The target was a Fido domain-containing protein from Enterobacterales, possibly a single domain of a longer chain. Its binding site was a mostly helical surface, bordered by loops, where hydrophobic side chains sat among polar and charged ones.

Target sequence: MIFFLTVEQVIAIHDSQLETYGGLAGFRDIGLVEGMVARVENLHTYQNENDLYVLAASLLLSIARGHGFNDANKRTSVASAMVFLDMNGSSITPSEDFADFVVMAAQGFYDVHTVAETLKKLAD

The starting design was an 81-residue minibinder that met this surface with its first and third helices.

Starting sequence: DEEDEREKAFIKAAKRIVKKLAKKFEKLASKGGASEKAKEILEKYKELLKEIEEDEDEEKKLKKHLKKFLALLTEFFIILL

Co-folded model of the target and the binder:
């Protein structure tokens, strides 16, 4: 059984990032946030995706590129992926170049499989 | 039930991630030449984990401090970004 984050959990992560690091509060579009969360679970449920790292990468990219929040999308994307993996028994430790990797991934330089491979390399 | 297990897993995941990051920053801080910002981040992690250890009910402690655990998930971005 795979545990997926709820919309409320993603929002809680996001709000904590804004409180700590600043930025413009709120949603650009809450419907986009709801869609981001649902899309990842649908990959598993309807498309038979069982690879935790592909699911985590999909979550990361959905949040980072989806612009559902006004600010903190990249921080929220990374935090959400780390929590998702840990909830499902996989622990990753960010490398020194991981932040730069995430910035580039958010800009469209990497596909989901490249992000999944990177997350897997960071796993214990 | 399944929703209760998901919520427990979420809260425990936040704690486990913060503990792991604290260990990483402890290593960075011990290497000499560590930035003042890295040392500040380590102290934030240590302070939060200490509050949990002083409370006897781990689950209740984690729920009480959840917002702080979530806030610290990406502190490493300050140094790495």

All structures and outcomes here were computed from models of the interface, and none was measured. Each mutant was compared with its parent, the best design up to that point.

For L70Y, the predicted call was worse binding. In the binder's third helix, Leu70 had rested against target Ala12 and Ile13. Tyrosine kept both and added Ser16, but hydrogen bonds from farther along the helix to target Arg75 and Tyr21 disappeared. The larger ring may have nudged the helix out of place.

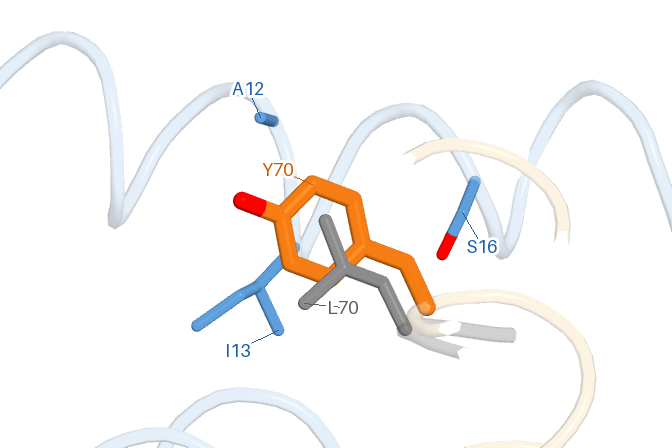
L70Y, with the old side chain in gray, the new one in orange, and target Ala12, Ile13 and Ser16 in blue. These views use one predicted model apiece and draw its polar contacts as dashes; the text goes by what most predictions agree on, which may be fewer bonds.

Following K20H, the target was predicted to be bound about as well as by the parent. Lys20, in the binder's first helix, had hydrogen-bonded to target Ser91 and Thr93 and formed a salt bridge with Asp124. Histidine hydrogen-bonded to Thr93 and Asp124, apparently a fair polar substitute. The parent stayed.

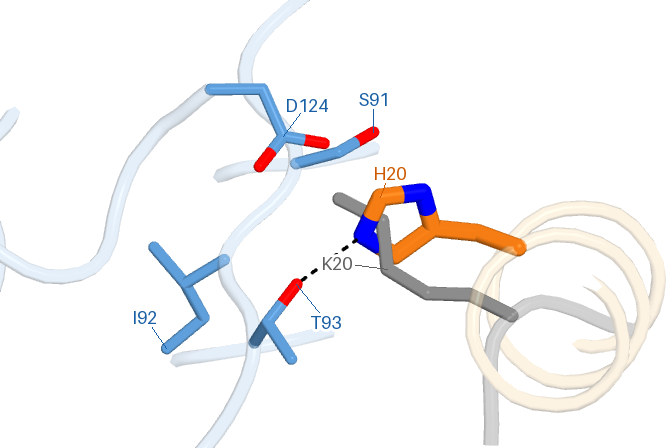
K20H beside target Ser91, Ile92, Thr93 and Asp124.

With L21M in place, the modelled binder held the target much as before. First-helix Leu21 had touched target Pro94, and methionine reached Thr93 as well. The extra contact brought no clear benefit, so leucine remained.

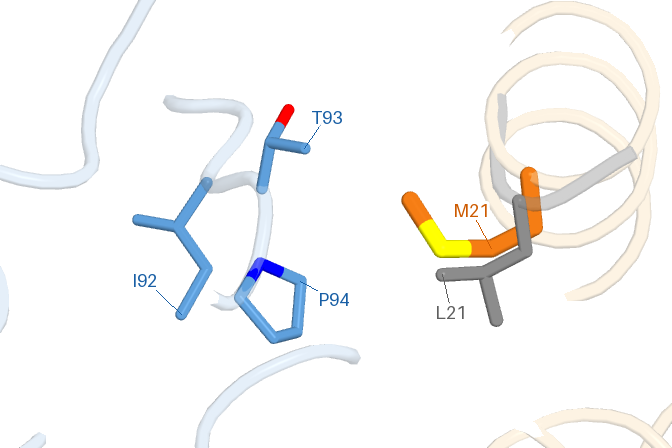
L21M near target Ile92, Thr93 and Pro94.

With A71E, the binder was expected to grip the target better. Ala71 had only grazed the target from the third helix. Glutamate made a backbone hydrogen bond to target Ser16, while binder Thr74 gained contacts with Ser16 and Thr20. These additions may have outweighed the cost of bringing a negative charge near target Glu19. This mutant became the parent.

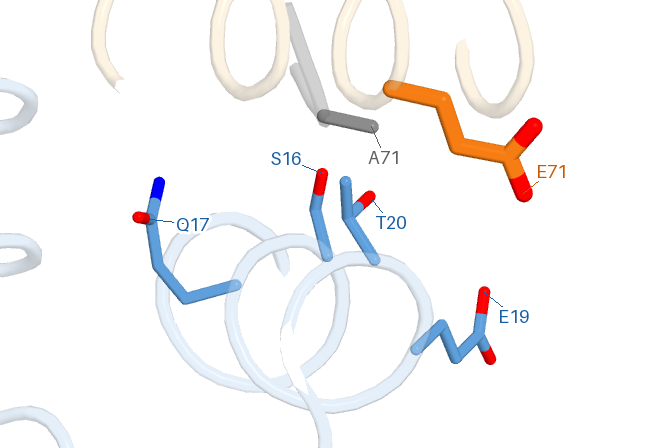
A71E with target Ser16, Gln17, Glu19 and Thr20.

The computed outcome for K20F, relative to the new parent, was a loss. Binder Lys20 had been bonding with target Ser91, Thr93, Asp124 and the Ile92 backbone, whereas phenylalanine merely leaned on Thr93. Since histidine had been tolerated, the trouble was probably a ring with no polar groups to offer this loop.

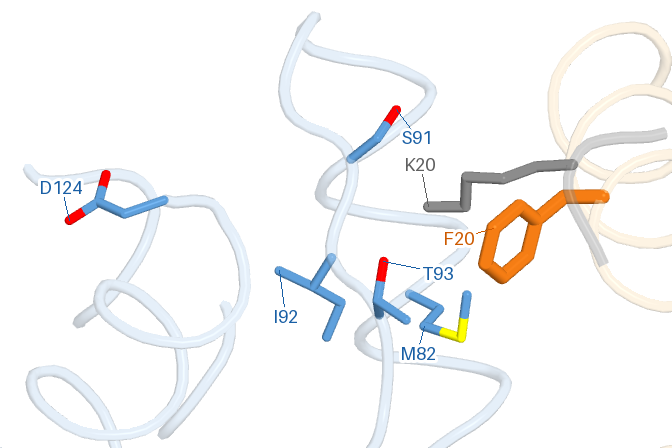
K20F among target Met82, Ser91, Ile92, Thr93 and Asp124.

Predicted binding after the combined swaps E75G, I78H and L81F was improved. At the binder's tip, Leu81 had contacted target Val78, Pro94 and Phe98, and phenylalanine extended that patch to Arg75 and Ala99. In the third helix, His78 kept isoleucine's contact with target Tyr21 but not Thr20, and Gly75, like the glutamate before it, hardly met the target. Fuller packing by the phenylalanine was a plausible cause, though no mutant isolated it. All three swaps were carried forward.

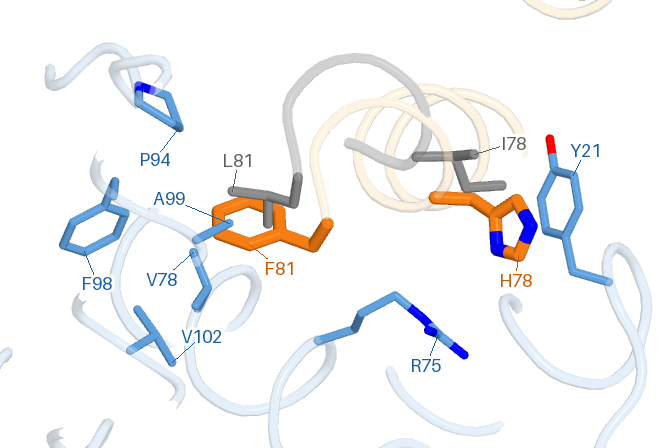
L81F and I78H with target residues including Tyr21, Arg75, Val78, Pro94, Phe98 and Ala99.

For F10N, E71Q and F81Y together, the predicted call was far worse binding, with no reliable placement of the binder. In the parent, first-helix Phe10 had nestled among target Leu5, Gln9, Ile13, Val83 and Met87. Small, polar asparagine seemed a poor match for that largely greasy patch. Still, the mutant also removed the charge at binder position 71 and added a hydroxyl to the well-packed ring at 81, so the blame could not be assigned.

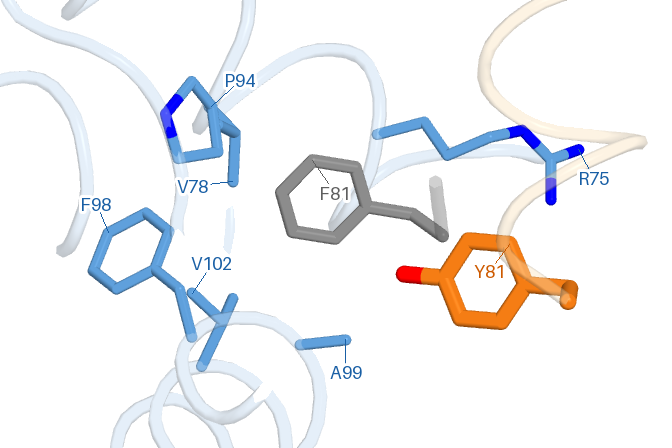
F81Y laid onto the parent's pose, near target Arg75, Val78, Pro94, Phe98, Ala99 and Val102.

Following F77A, the target was expected to be held about as well as by the parent. Third-helix Phe77 had covered target Val78, Ala79 and Met82, while alanine made no lasting contact. Neighbours may have compensated, as binder Leu73 reached target Ala79 and binder Leu80 reached target Pro94. The swap was not kept.

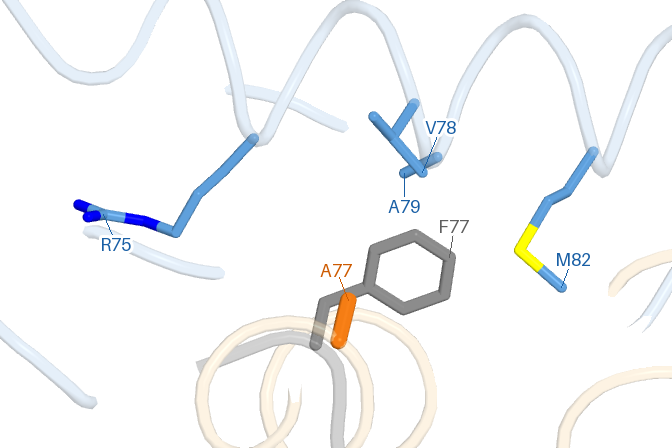
F77A opposite target Arg75, Val78, Ala79 and Met82.

Once E7Y was introduced, the binder was predicted to bind more loosely. Both glutamate and tyrosine at this first-helix position only brushed target Gln9. Binder Leu70, on another helix, lost its backbone hydrogen bond to target Ser16, but the local contacts did not explain the result.

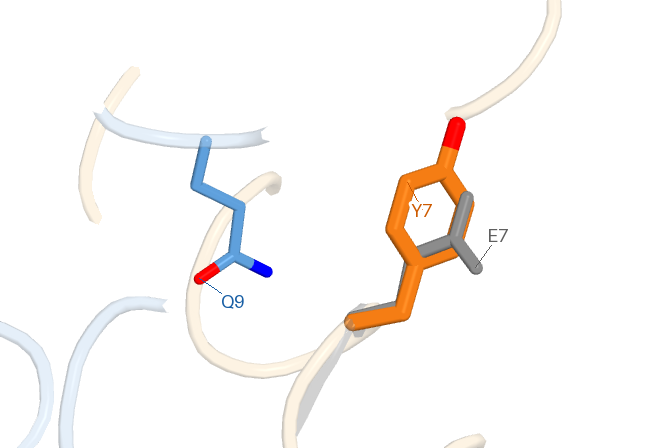
E7Y near target Gln9.

With G75Y, the modelled binder gripped the target worse. Binder Gly75 had scarcely reached target Tyr21. Tyrosine settled against target Thr20, while binder Lys37 lost its contact with Tyr21. Added bulk here may have disturbed the surrounding fit.

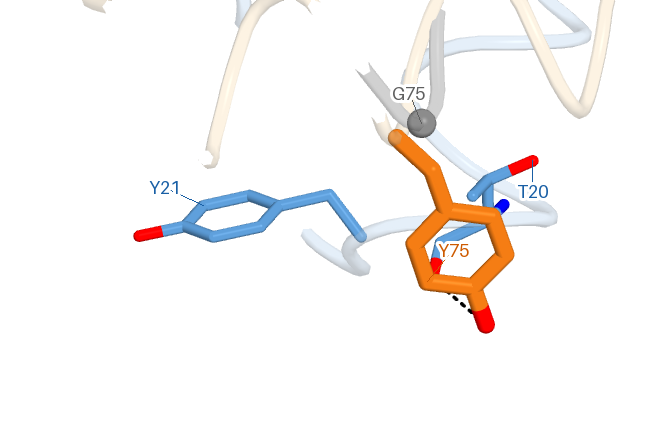
G75Y beside target Thr20 and Tyr21.

Against the parent, the predicted outcome for L70V was a loss. Binder Leu70 had contacted target Ala12 and made a backbone hydrogen bond to Ser16. The shorter valine hardly reached either, and the salt bridge from binder Lys67 to target Glu19 went too. With tyrosine also unfavorable, leucine's intermediate size seemed to suit this spot.

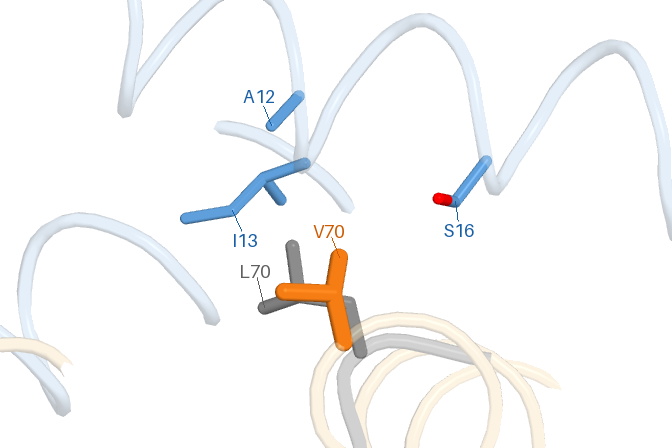
L70V facing target Ala12, Ile13 and Ser16.

After T74A, computed binding improved. Third-helix Thr74 had hydrogen-bonded to target Ser16 and touched Gln17, and alanine simply lay against both. Giving up a hydrogen bond need not hurt, because polar groups must shed water to form one. Alanine's compactness and preference for helices may also have helped. This mutant became the parent.

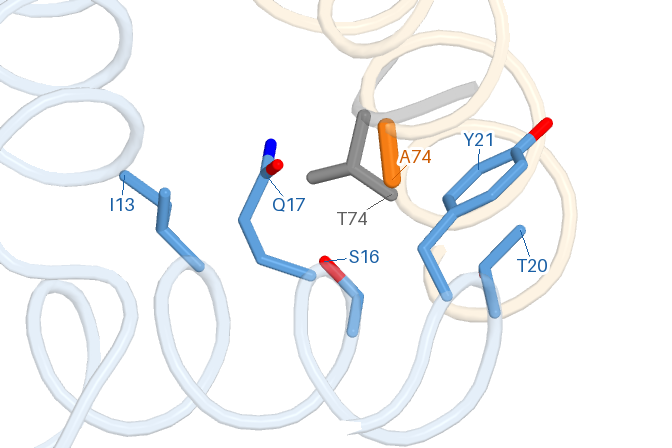
T74A with target Ile13, Ser16, Gln17, Thr20 and Tyr21.

For K24R, L70P and A74L, the predicted call was far worse binding. In the binder's first helix, Arg24 touched target Thr93 in place of lysine's hydrogen bond to the Pro94 backbone. Binder Pro70 traded leucine's contacts with target Ala12 and Ser16 for Ile13, and binder Leu74 kept target Gln17 but lost Ser16. Proline tends to disrupt helices, making it a natural suspect, but any of the three could have contributed.

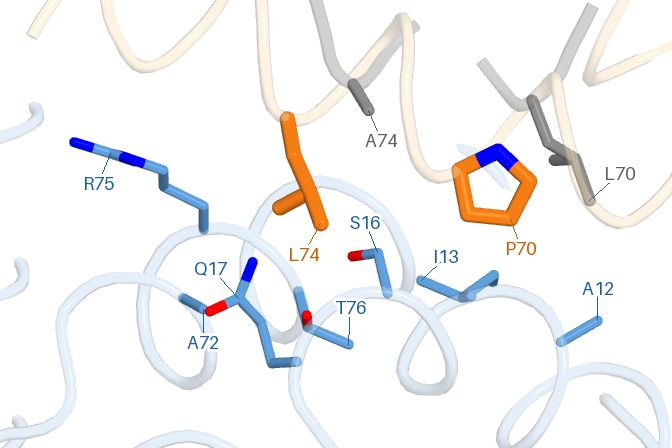
A74L and L70P with target residues including Ala12, Ile13, Ser16 and Gln17.

Following A13H, the target was predicted to be bound far less well than by the parent. First-helix Ala13 had sat against target Asp86 and Met87. Histidine kept both and even added hydrogen bonds to Asp86, yet binder Glu5 and Arg6 lost their packing against target Phe3. The larger side chain probably levered the start of the helix away from its seat.

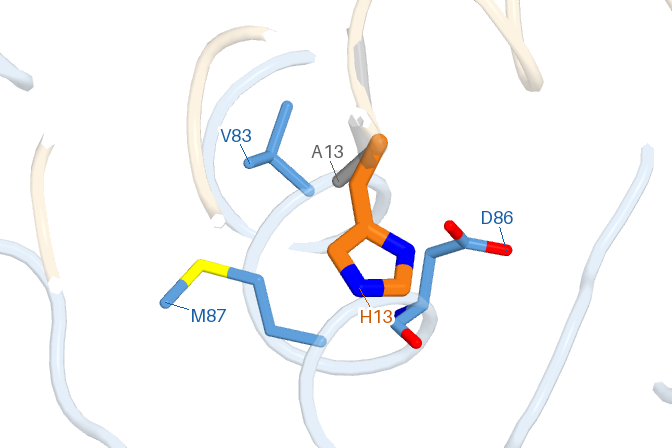
A13H against target Val83, Asp86 and Met87.

Once F77M was made, the binder was expected to bind as before. Methionine kept the ring's contacts with target Val78 and Ala79, gave up Met82, and added Gln17 and Arg75. Like the alanine swap, this suggested a tolerant position, and binder Phe77 stayed.

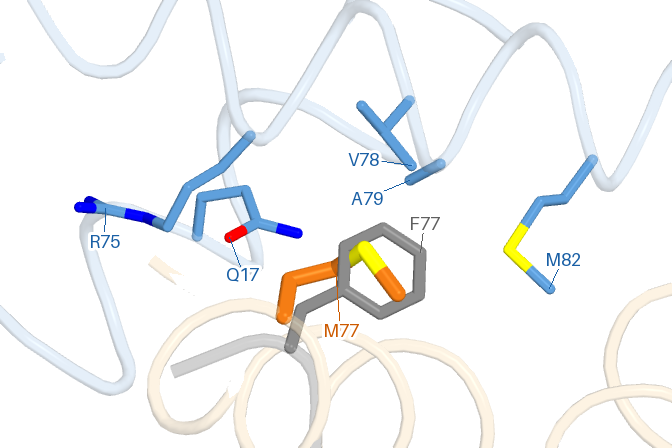
F77M among target Gln17, Arg75, Val78, Ala79 and Met82.

With R6D, F10N and L70F, the predicted grip was far worse, and no trustworthy bound arrangement emerged. In the parent, first-helix Arg6 had touched target Phe3 and Thr6 and hydrogen-bonded to the Phe4 backbone. This mutant reversed that residue's charge, removed the binder's Phe10 ring and enlarged its Leu70. Both mutants that could not be placed shared F10N, which cast suspicion on it, although it was never tried alone.

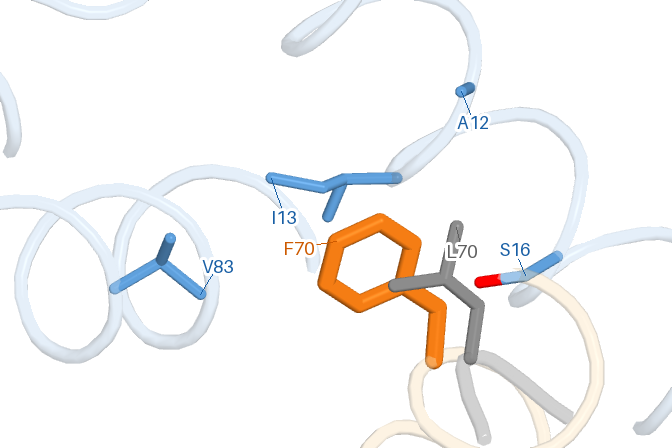
L70F with target Ala12, Ile13, Ser16 and Val83.

The best design overall was therefore the T74A mutant, which also carried A71E, E75G, I78H and L81F. It was predicted to bind far better than the starting design, with a confidently modelled interface.

Final sequence: DEEDEREKAFIKAAKRIVKKLAKKFEKLASKGGASEKAKEILEKYKELLKEIEEDEDEEKKLKKHLKKFLELLAGFFHILF

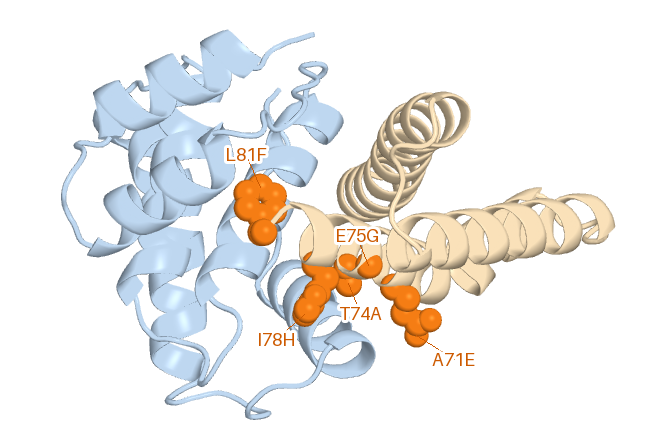
The final complex, with the target in pale blue, the binder in pale orange, and side chains that differ from the start as orange spheres.

Along the binder's first helix, the predictions favored designs that kept Phe10 and Ile17 on the hydrophobic surface around target Val83, with a small residue at position 13 against target Asp86 and Met87. Binder Arg6 and Arg16 supplied polar contacts to target Phe4 and Asp86, though neither was tested alone. Binder position 20 fared best with a hydrogen-bonding side chain, lysine or histidine, near target Ser91 and Asp124.

Along the third helix, the predictions favored leucine at 70, glutamate at 71 and alanine at 74, near the target helix bearing Ser16. They also favored binder Gly75, His78 and Phe81 as a set, with the last spread across target Val78, Pro94 and Phe98. Binder positions 21 and 77 tolerated the nonpolar swaps tried. The changes to avoid were extra bulk at 13, tyrosine at 7 or 75, a nonpolar ring at 20, a larger or smaller residue at 70 and, probably, a small polar one at 10.